Researcher: The target is Immunity protein 26, or possibly one domain of it, and the binder is a nanobody.

Target sequence: MHTTNYYNTFIEVSEDCPVFESEIPQQKGDNKSVALLQFEMISHNPYKYTSDEVLFNIYVLRNNLSPNQKEKEKFFSKGQACLRASPLGKRYGWGIHFDENGRMALYNLDSPEYQKLKGDISLTHLKAMRNKRR

Starting nanobody: QVQLQESGGGLVQAGGSLRLSCAASGSTFSNSFAGWYRQAPGKQREFVAISYRGSTGYAGSVKGRFTISRDNAKNTVYLQMNSLEPEDTAVYYCNVLKGLNAYWGQGTQVTVSA

This is the structural model for those sequences.
């Protein structure tokens, strides 16, 4: 069984993040993007859910599934893209902090709280994936 | 503990309407994924509708006829069912998804007569 969880970790924005302050992902068309759903679930539920929980809930919604044990096993039977790959950190300027239980919250790139977390040497530090190679 | 109670089921003639309600206790529907599912005799439980913060999804067989909604002040999720057909006859269950855990009500019977 695979997991997407991080623990005691701060995912900083990507090296080539194009913004200097965070932006809320915009909806184009009739359906919310995965990035917007991630933003809404995490930002309205700080330190309530792990990455596995957020990604499974979005999978259920977007695929109109019954959230039963078989669907959980199916979803976690393969590697899923982790939140380092999310546009939240890649393009929209959101840092993601995971506590010791893997529960997460978002932090605006230009906030004092972001800088406190970035300087916290007790955390594992990663960057969101680059938008451009190299 | 999350507990869900469905209501509003009953017997209705084809072409009629019903509104199902699902009240929660021990938790709130706000900021949670909530849905409706149904099970006809001898069949597997099937998806009807799901809702999260204004996003909705519907099974193809009910799209345009059924509407999921919620009232966070009453901690209640609704299913408005219009243009009912005999094929809609089933026990209807509401569901809330909290993290990886799904919580289900006991169900309410909907019977649509020709």
């Amino acid at each position: 069984m695979h997991t997407t969880n991080y623990y005691n970790t701060f995912i900083e924005v990507s090296e080539d993040c194009p913004v200097f302050e965070s932006e809320i992902p915009q909806q184009k068309g009739d359906n919310k993007s995965v990035a917007l759903l991630q933003f809404e679930m995490i930002s309205h539920n700080p330190y309530k859910y792990t990455s596995d929980e957020v990604l499974f809930n979005i999978y259920v919604l977007r695929n109109n599934l019954s959230p039963n044990q078989k669907e959980k096993e199916k979803f976690f039977s393969k590697g899923q893209a982790c939140l380092r790959a999310s546009p939240l950190g890649k393009r929209y300027g959101w840092g993601i902090h995971f506590d010791e239980n893997g529960r997460m919250a978002l932090y605006n790139l230009d906030s004092p709280e972001y800088q406190k977390l970035k300087g916290d040497i007790s955390l594992t530090h990663l960057k969101a994936m680059r938008n451009k190679r190299r | 503990q999350v507990q869900l109670q469905e209501s509003g089921g009953g017997l209705v003639q084809a072409g009629g309407s019903l509104r199902l309600s699902c009240a929660a206790s021990g938790s709130t529907f706000s900021n949670s994924f909530a849905g409706w599912y149904r099970q006809a005799p001898g069949k597997q439980r099937e998806f009807v509708a799901i809702s999260y913060r204004g996003s909705t999804g519907y099974a193809g067989s009910v799209k345009g006829r059924f509407t999921i909604s919620r009232d966070n002040a009453k901690n209640t999720v609704y299913l408005q069912m219009n243009s009912l057909e005999p094929e809609d006859t089933a026990v209807y269950y509401c569901n809330v998804l909290k993290g990886l855990n799904a919580y289900w009500g006991q169900g309410t019977q909907v019977t649509v007569s020709a």

Where does it sit?

Modeller: On a largely helical surface that includes target M41, F56, N57, V60 and L61, with a loop carrying N64 to P67 alongside. Numbering is sequential along each chain, not an antibody scheme. All structures and binding changes here are computed predictions, with nothing measured at the bench.

Researcher: Do L97Q and L100N, both in CDR3, reduce the binder's affinity?

Modeller: Yes, predicted affinity falls sharply. In the starting design, binder L97 rests against target F56, N57, V60 and P67, and L100 against target E53, F56, K72 and F76. The variant cannot be placed with confidence. Polar amides probably suit this greasy patch poorly, though the two substitutions can't be judged separately.

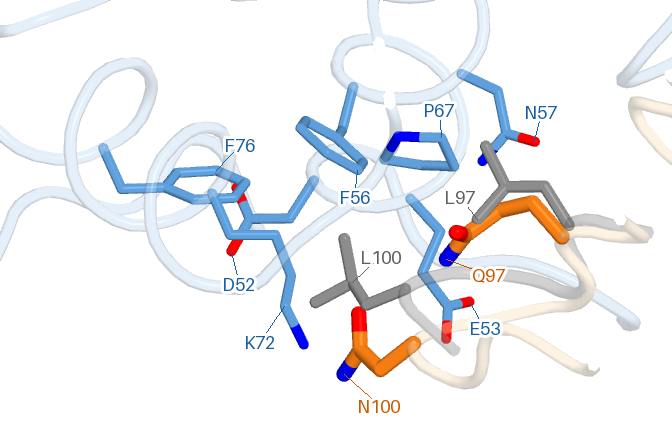
L97Q and L100N laid onto the earlier pose near target F56, P67 and F76, with old side chains gray, new ones orange and target residues blue. In every panel, a dashed line is a polar contact in that particular model; the text follows the consensus of the predictions, so the two can differ.

Researcher: What follows from R53E in CDR2 with K98L in CDR3?

Modeller: Stronger predicted engagement, making this the best design so far. Binder position 53 keeps its hydrogen bonds to target K32 and H44, but its salt bridge with target E40 becomes a pairing of like charges. K98L removes a positive charge near target K48, and binder N31 gains hydrogen bonds to target N45 and Y49. Those changes may outweigh the lost salt bridge, but neither substitution is isolated.

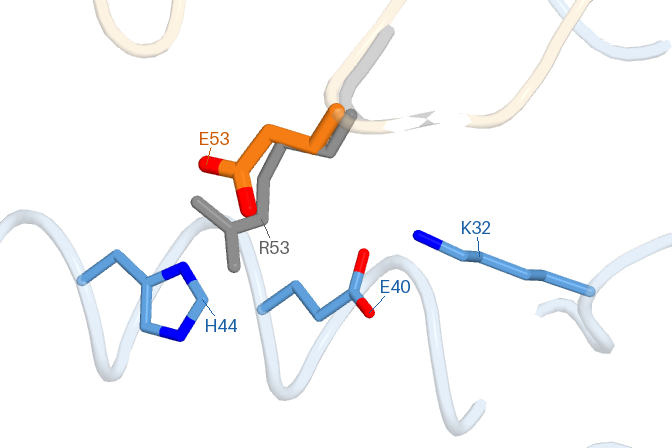
R53E beside target K32, E40 and H44.

Researcher: Up, down or flat after N31R in CDR1 and L97M?

Modeller: Far down, by prediction. Binder R31 trades the hydrogen bonds to target N45 and Y49 for one to the backbone of target H44. Binder M97 still touches target F56, N57 and P67 but loses V60. Either change could be responsible.

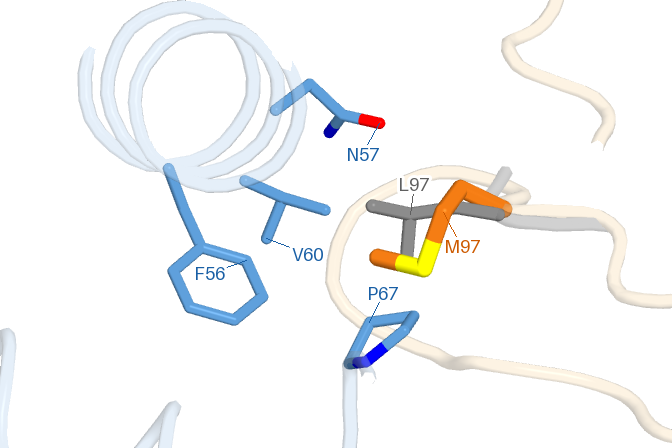
L97M with target F56, N57, V60 and P67.

Researcher: Is G99A, in CDR3, an upgrade or a downgrade?

Modeller: A large predicted downgrade. The binder's backbone still hydrogen-bonds to target N57, and the new methyl touches target E53, so lost contacts don't explain it. The loop may need a backbone shape or close approach that glycine allows.

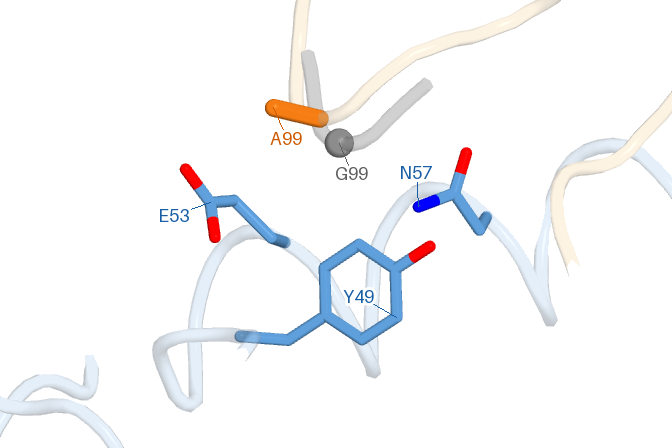
G99A near target Y49, E53 and N57.

Researcher: Does I50K, in CDR2, reduce affinity?

Modeller: No, it raises predicted affinity and is carried forward. Binder I50 simply leans on target L61. Lysine keeps that contact and adds hydrogen bonds to the L61 backbone and target N64, plausibly because its long chain can lie along a nonpolar surface while its tip reaches polar partners. Elsewhere, binder F33 exchanges target M41 for V60.

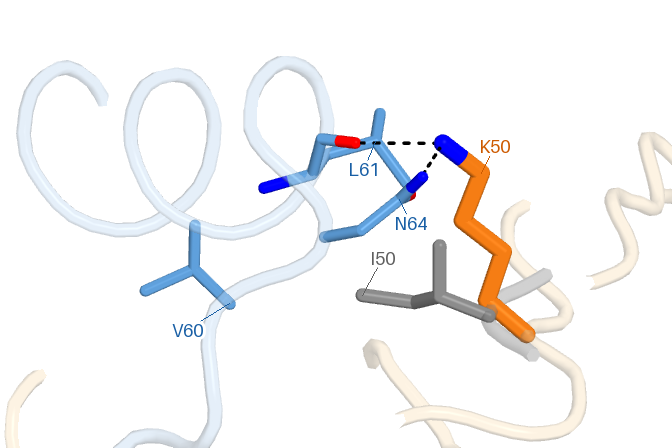
I50K with target V60, L61 and N64.

Researcher: What should L100F do to engagement?

Modeller: Probably strengthen it, and this becomes the best design so far. The phenylalanine keeps leucine's contacts with target E53, F56, K72 and F76, reaches target D52, and gains a backbone hydrogen bond to target E53. A broader ring likely fills this partly aromatic site more completely.

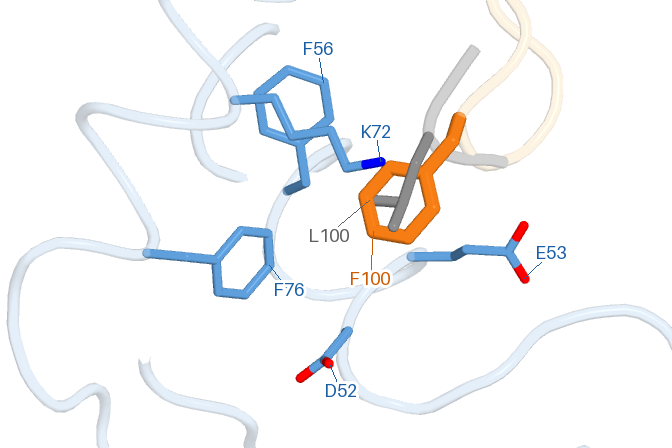
L100F among target D52, E53, F56, K72 and F76.

Researcher: Which way does binding go with F33L in CDR1 and K50I?

Modeller: Up in the prediction, so both are kept. Binder F33 by now touches only target L61, whereas leucine meets N57, V60 and L61. The restored I50 gives up lysine's hydrogen bonds and lies against target V60 and L61. Since lysine was favored earlier, the gain may come from L33 or from how the pair fits together.

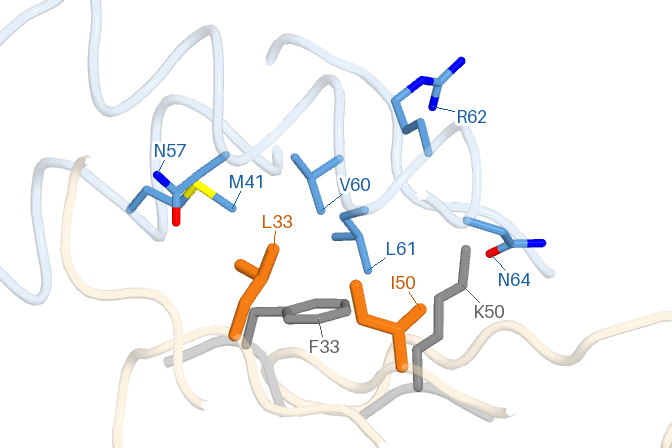
F33L and K50I near target N57, V60, L61 and N64.

Researcher: Is Y52L in CDR2, together with G99N, an upgrade or a downgrade?

Modeller: A steep downgrade, as modelled. Binder L52 retains tyrosine's contacts with target M41 and L61 and adds N57. Binder N99 loses the backbone hydrogen bond to target N57 and only grazes target E53. Given the alanine result, I suspect position 99, though this pair cannot establish that.

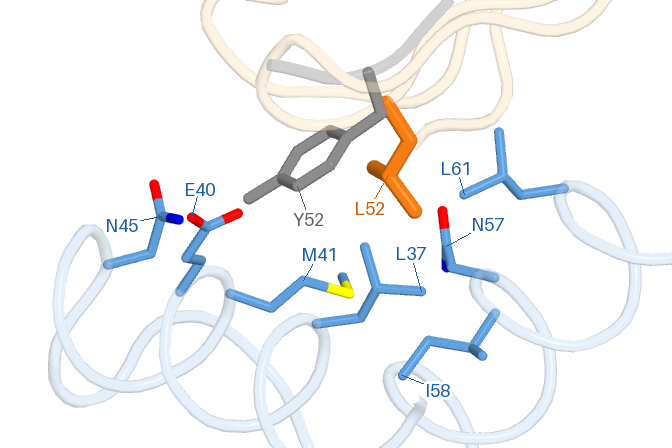
Y52L with target M41, N57 and L61.

Researcher: Does L33W lower affinity?

Modeller: Yes, predicted affinity drops greatly. Binder W33 keeps target N57 and L61 but touches I58 in place of V60. Its neighbors suffer too: binder I50 loses target V60, and binder Y52 loses target L61. The bulky ring seems to unsettle a closely fitted cluster.

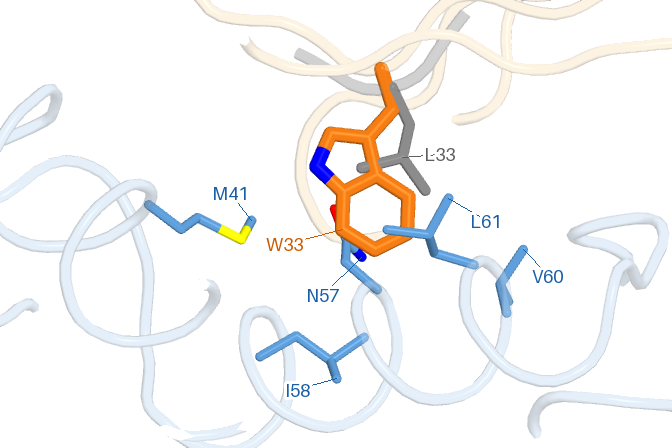
L33W beside target N57, I58, V60 and L61.

Researcher: What is the likely consequence of A102K, in CDR3?

Modeller: Probably much weaker engagement. Like alanine, the lysine touches target P67, and it adds a hydrogen bond to that residue's backbone. But binder Y37 stops packing against target L65, and binder L97 loses target V60. Accommodating the long side chain may cost more than one hydrogen bond returns.

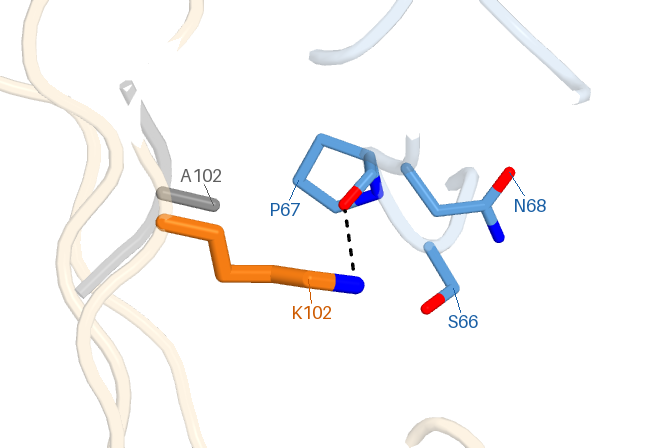
A102K next to target S66, P67 and N68.

Researcher: Up, down or flat for Y52I?

Modeller: Predicted binding is far down. Isoleucine touches target M41 and L61 just as tyrosine does. Elsewhere, binder N31 loses its backbone hydrogen bond to target N45, and binder E53 sits close to target E40, another acid. Branching next to the backbone might fit poorly here, but the contacts don't clearly account for so large a fall.

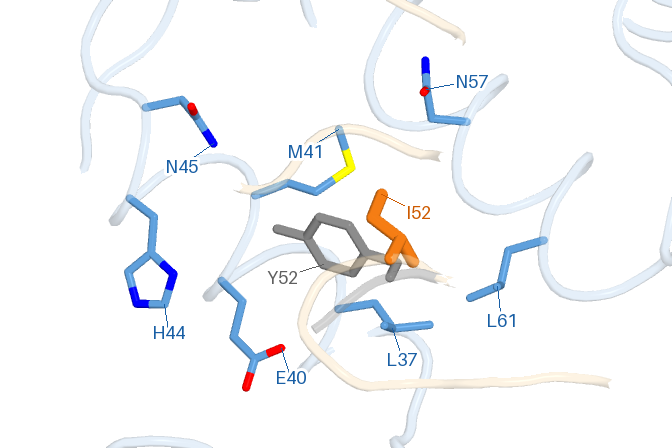
Y52I with target E40, M41, N45 and L61.

Researcher: Would G99Q be an upgrade or a downgrade?

Modeller: A major downgrade in the prediction. Binder Q99 keeps the backbone hydrogen bond to target N57, adds one to the backbone of target K48, and touches target Y49 and E53. Meanwhile, binder N31 loses target H44 and N45. As with alanine, extra contacts apparently cannot replace glycine's compactness or backbone freedom.

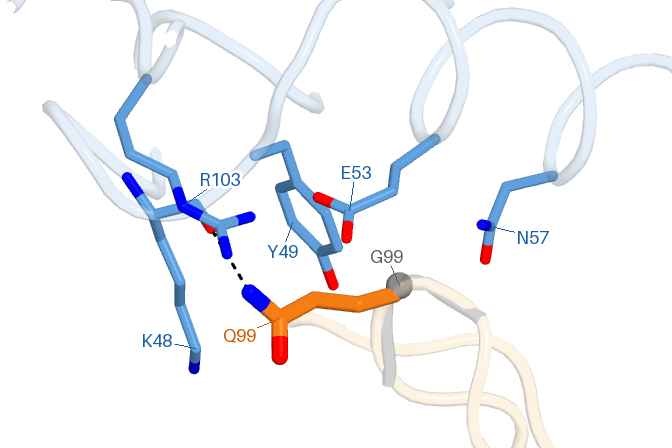
G99Q near target K48, Y49, E53 and N57.

Researcher: Does N95K, at the base of CDR3, reduce affinity?

Modeller: Yes, the predicted loss is large. Binder N95 sits against target P67, which lysine hardly reaches. Binder Y37 also loses its packing against target L65, and binder I50 loses target V60. That resembles A102K, suggesting that long, charged side chains beside this proline disturb the binder's seating.

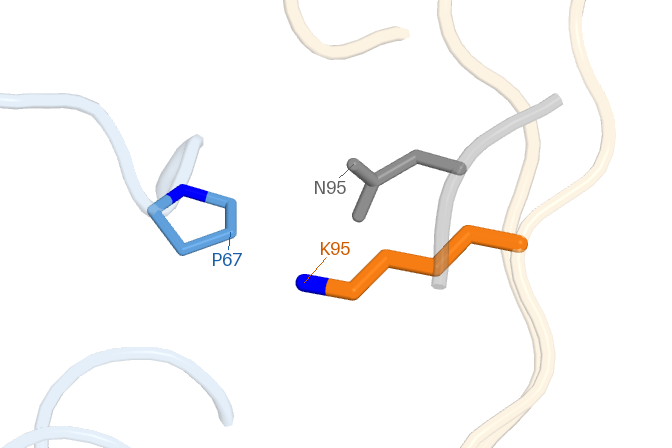
N95K beside target P67.

Researcher: What would S30R, in CDR1, do to engagement?

Modeller: Probably little or nothing, and the best design so far stands. Neither serine nor arginine at this binder position makes a lasting contact with the target, so the added charge seems to have no partner.

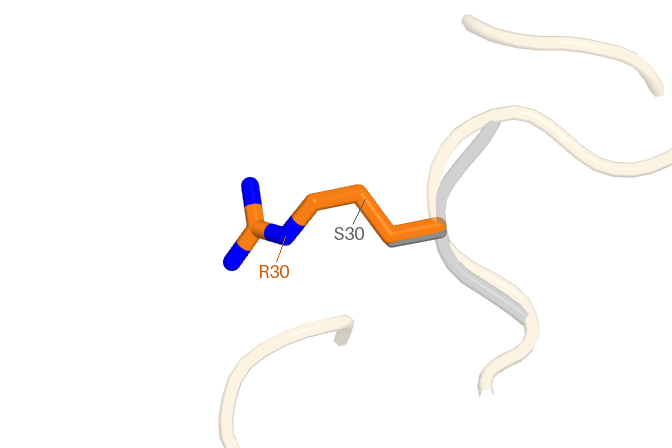
S30R, with no target residue near enough to draw.

Researcher: Is binding up, down or flat with Y52L and F100L?

Modeller: Down, by prediction. Binder L52 again touches target M41, L61 and N57. Binder L100 loses target D52, and its backbone hydrogen bond moves from target E53 to K72. The fall is milder than for Y52L with G99N, which adds to the suspicion about N99.

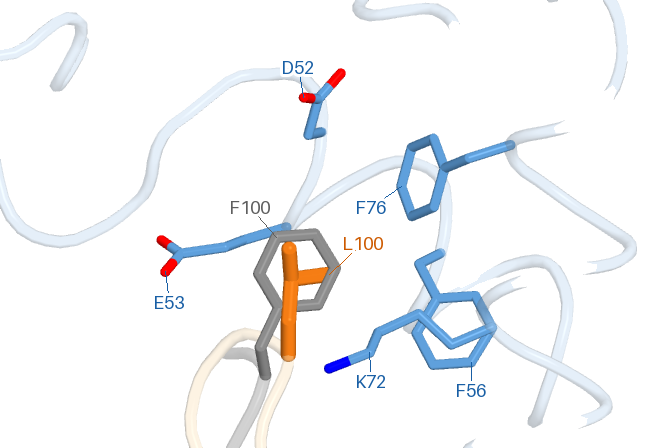
F100L among target D52, E53, F56, K72 and F76.

Researcher: And is F100L alone an upgrade or a downgrade?

Modeller: A predicted downgrade, with the same loss of target D52 and the same shifted hydrogen bond. That supports the larger ring at binder position 100. It also means F100L could explain the previous result, leaving any cost of Y52L uncertain.

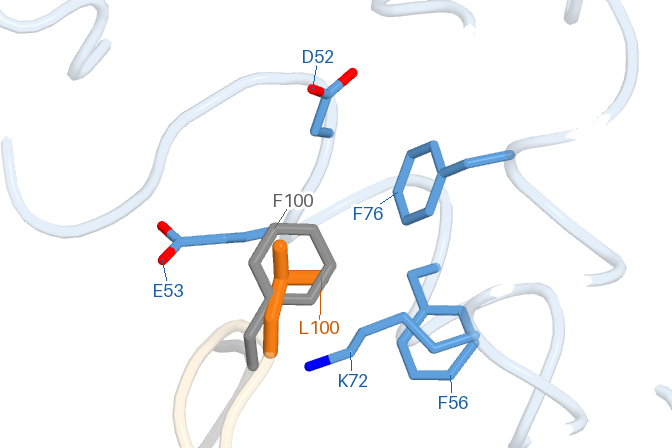
F100L on its own, with target D52, E53, F56, K72 and F76.

Researcher: Do Y52R and G99A reduce affinity?

Modeller: Yes, drastically in the prediction, and no reliable pose emerges. The variant puts a charge where binder Y52 meets the nonpolar target M41 and L61, and replaces the glycine that hydrogen-bonds to target N57. G99A was already very unfavorable alone, so arginine's share is unknown.

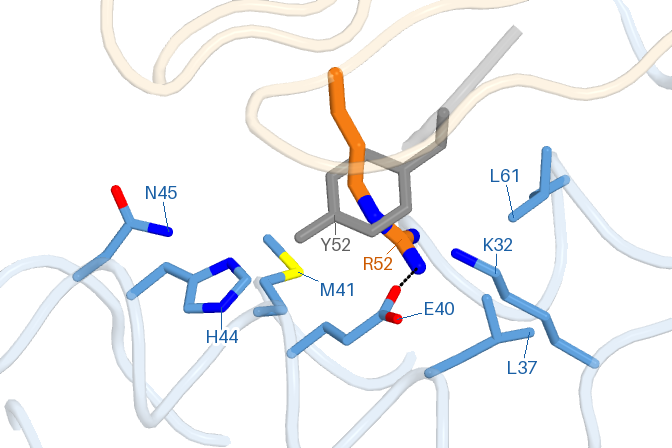
Y52R near target E40, M41, H44 and L61.

Researcher: Which design comes out best overall?

Modeller: The one reached with F33L and K50I. It differs from the start by F33L, R53E, K98L and L100F, with position 50 back to isoleucine. Its predicted binding is far better than the starting design's, and its modelled interface is confident.

Final sequence: QVQLQESGGGLVQAGGSLRLSCAASGSTFSNSLAGWYRQAPGKQREFVAISYEGSTGYAGSVKGRFTISRDNAKNTVYLQMNSLEPEDTAVYYCNVLLGFNAYWGQGTQVTVSA

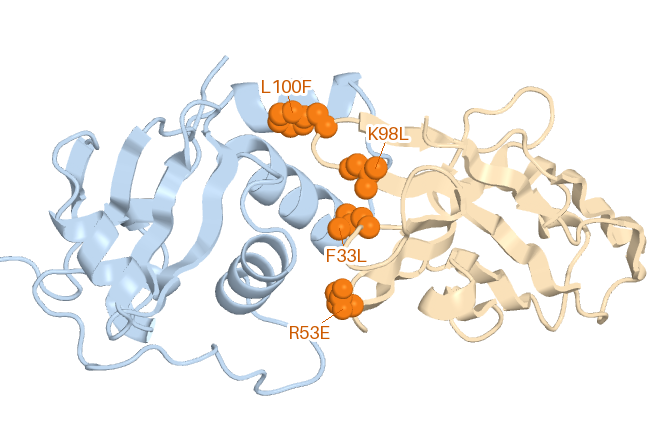
The final complex, with the target pale blue, the binder pale orange and side chains that differ from the start as orange spheres.

Researcher: So what does this target want from a binder?

Modeller: The predictions favor well-fitted nonpolar side chains along its helical surface. Binder L33, I50 and Y52 cover target M41, V60 and L61, although lysine also works at 50 alongside F33. Binder L97 spans target F56, V60 and P67, and phenylalanine is preferred to leucine at 100, against target F56 and F76. Glycine is favored at 99, with its backbone bonded to target N57. The binder's framework Y37, F47 and W104 hold the target loop from N64 to P67, helped by the small N95 and A102. Binder E53 and L98 are favored as a pair, without separate evidence for either.

The predictions argue against a side chain at 99, tryptophan at 33, isoleucine at 52, lysine at 95 or 102, and polar amides at 97 and 100 together. Here an added hydrogen bond does not appear to pay when the surrounding packing is lost.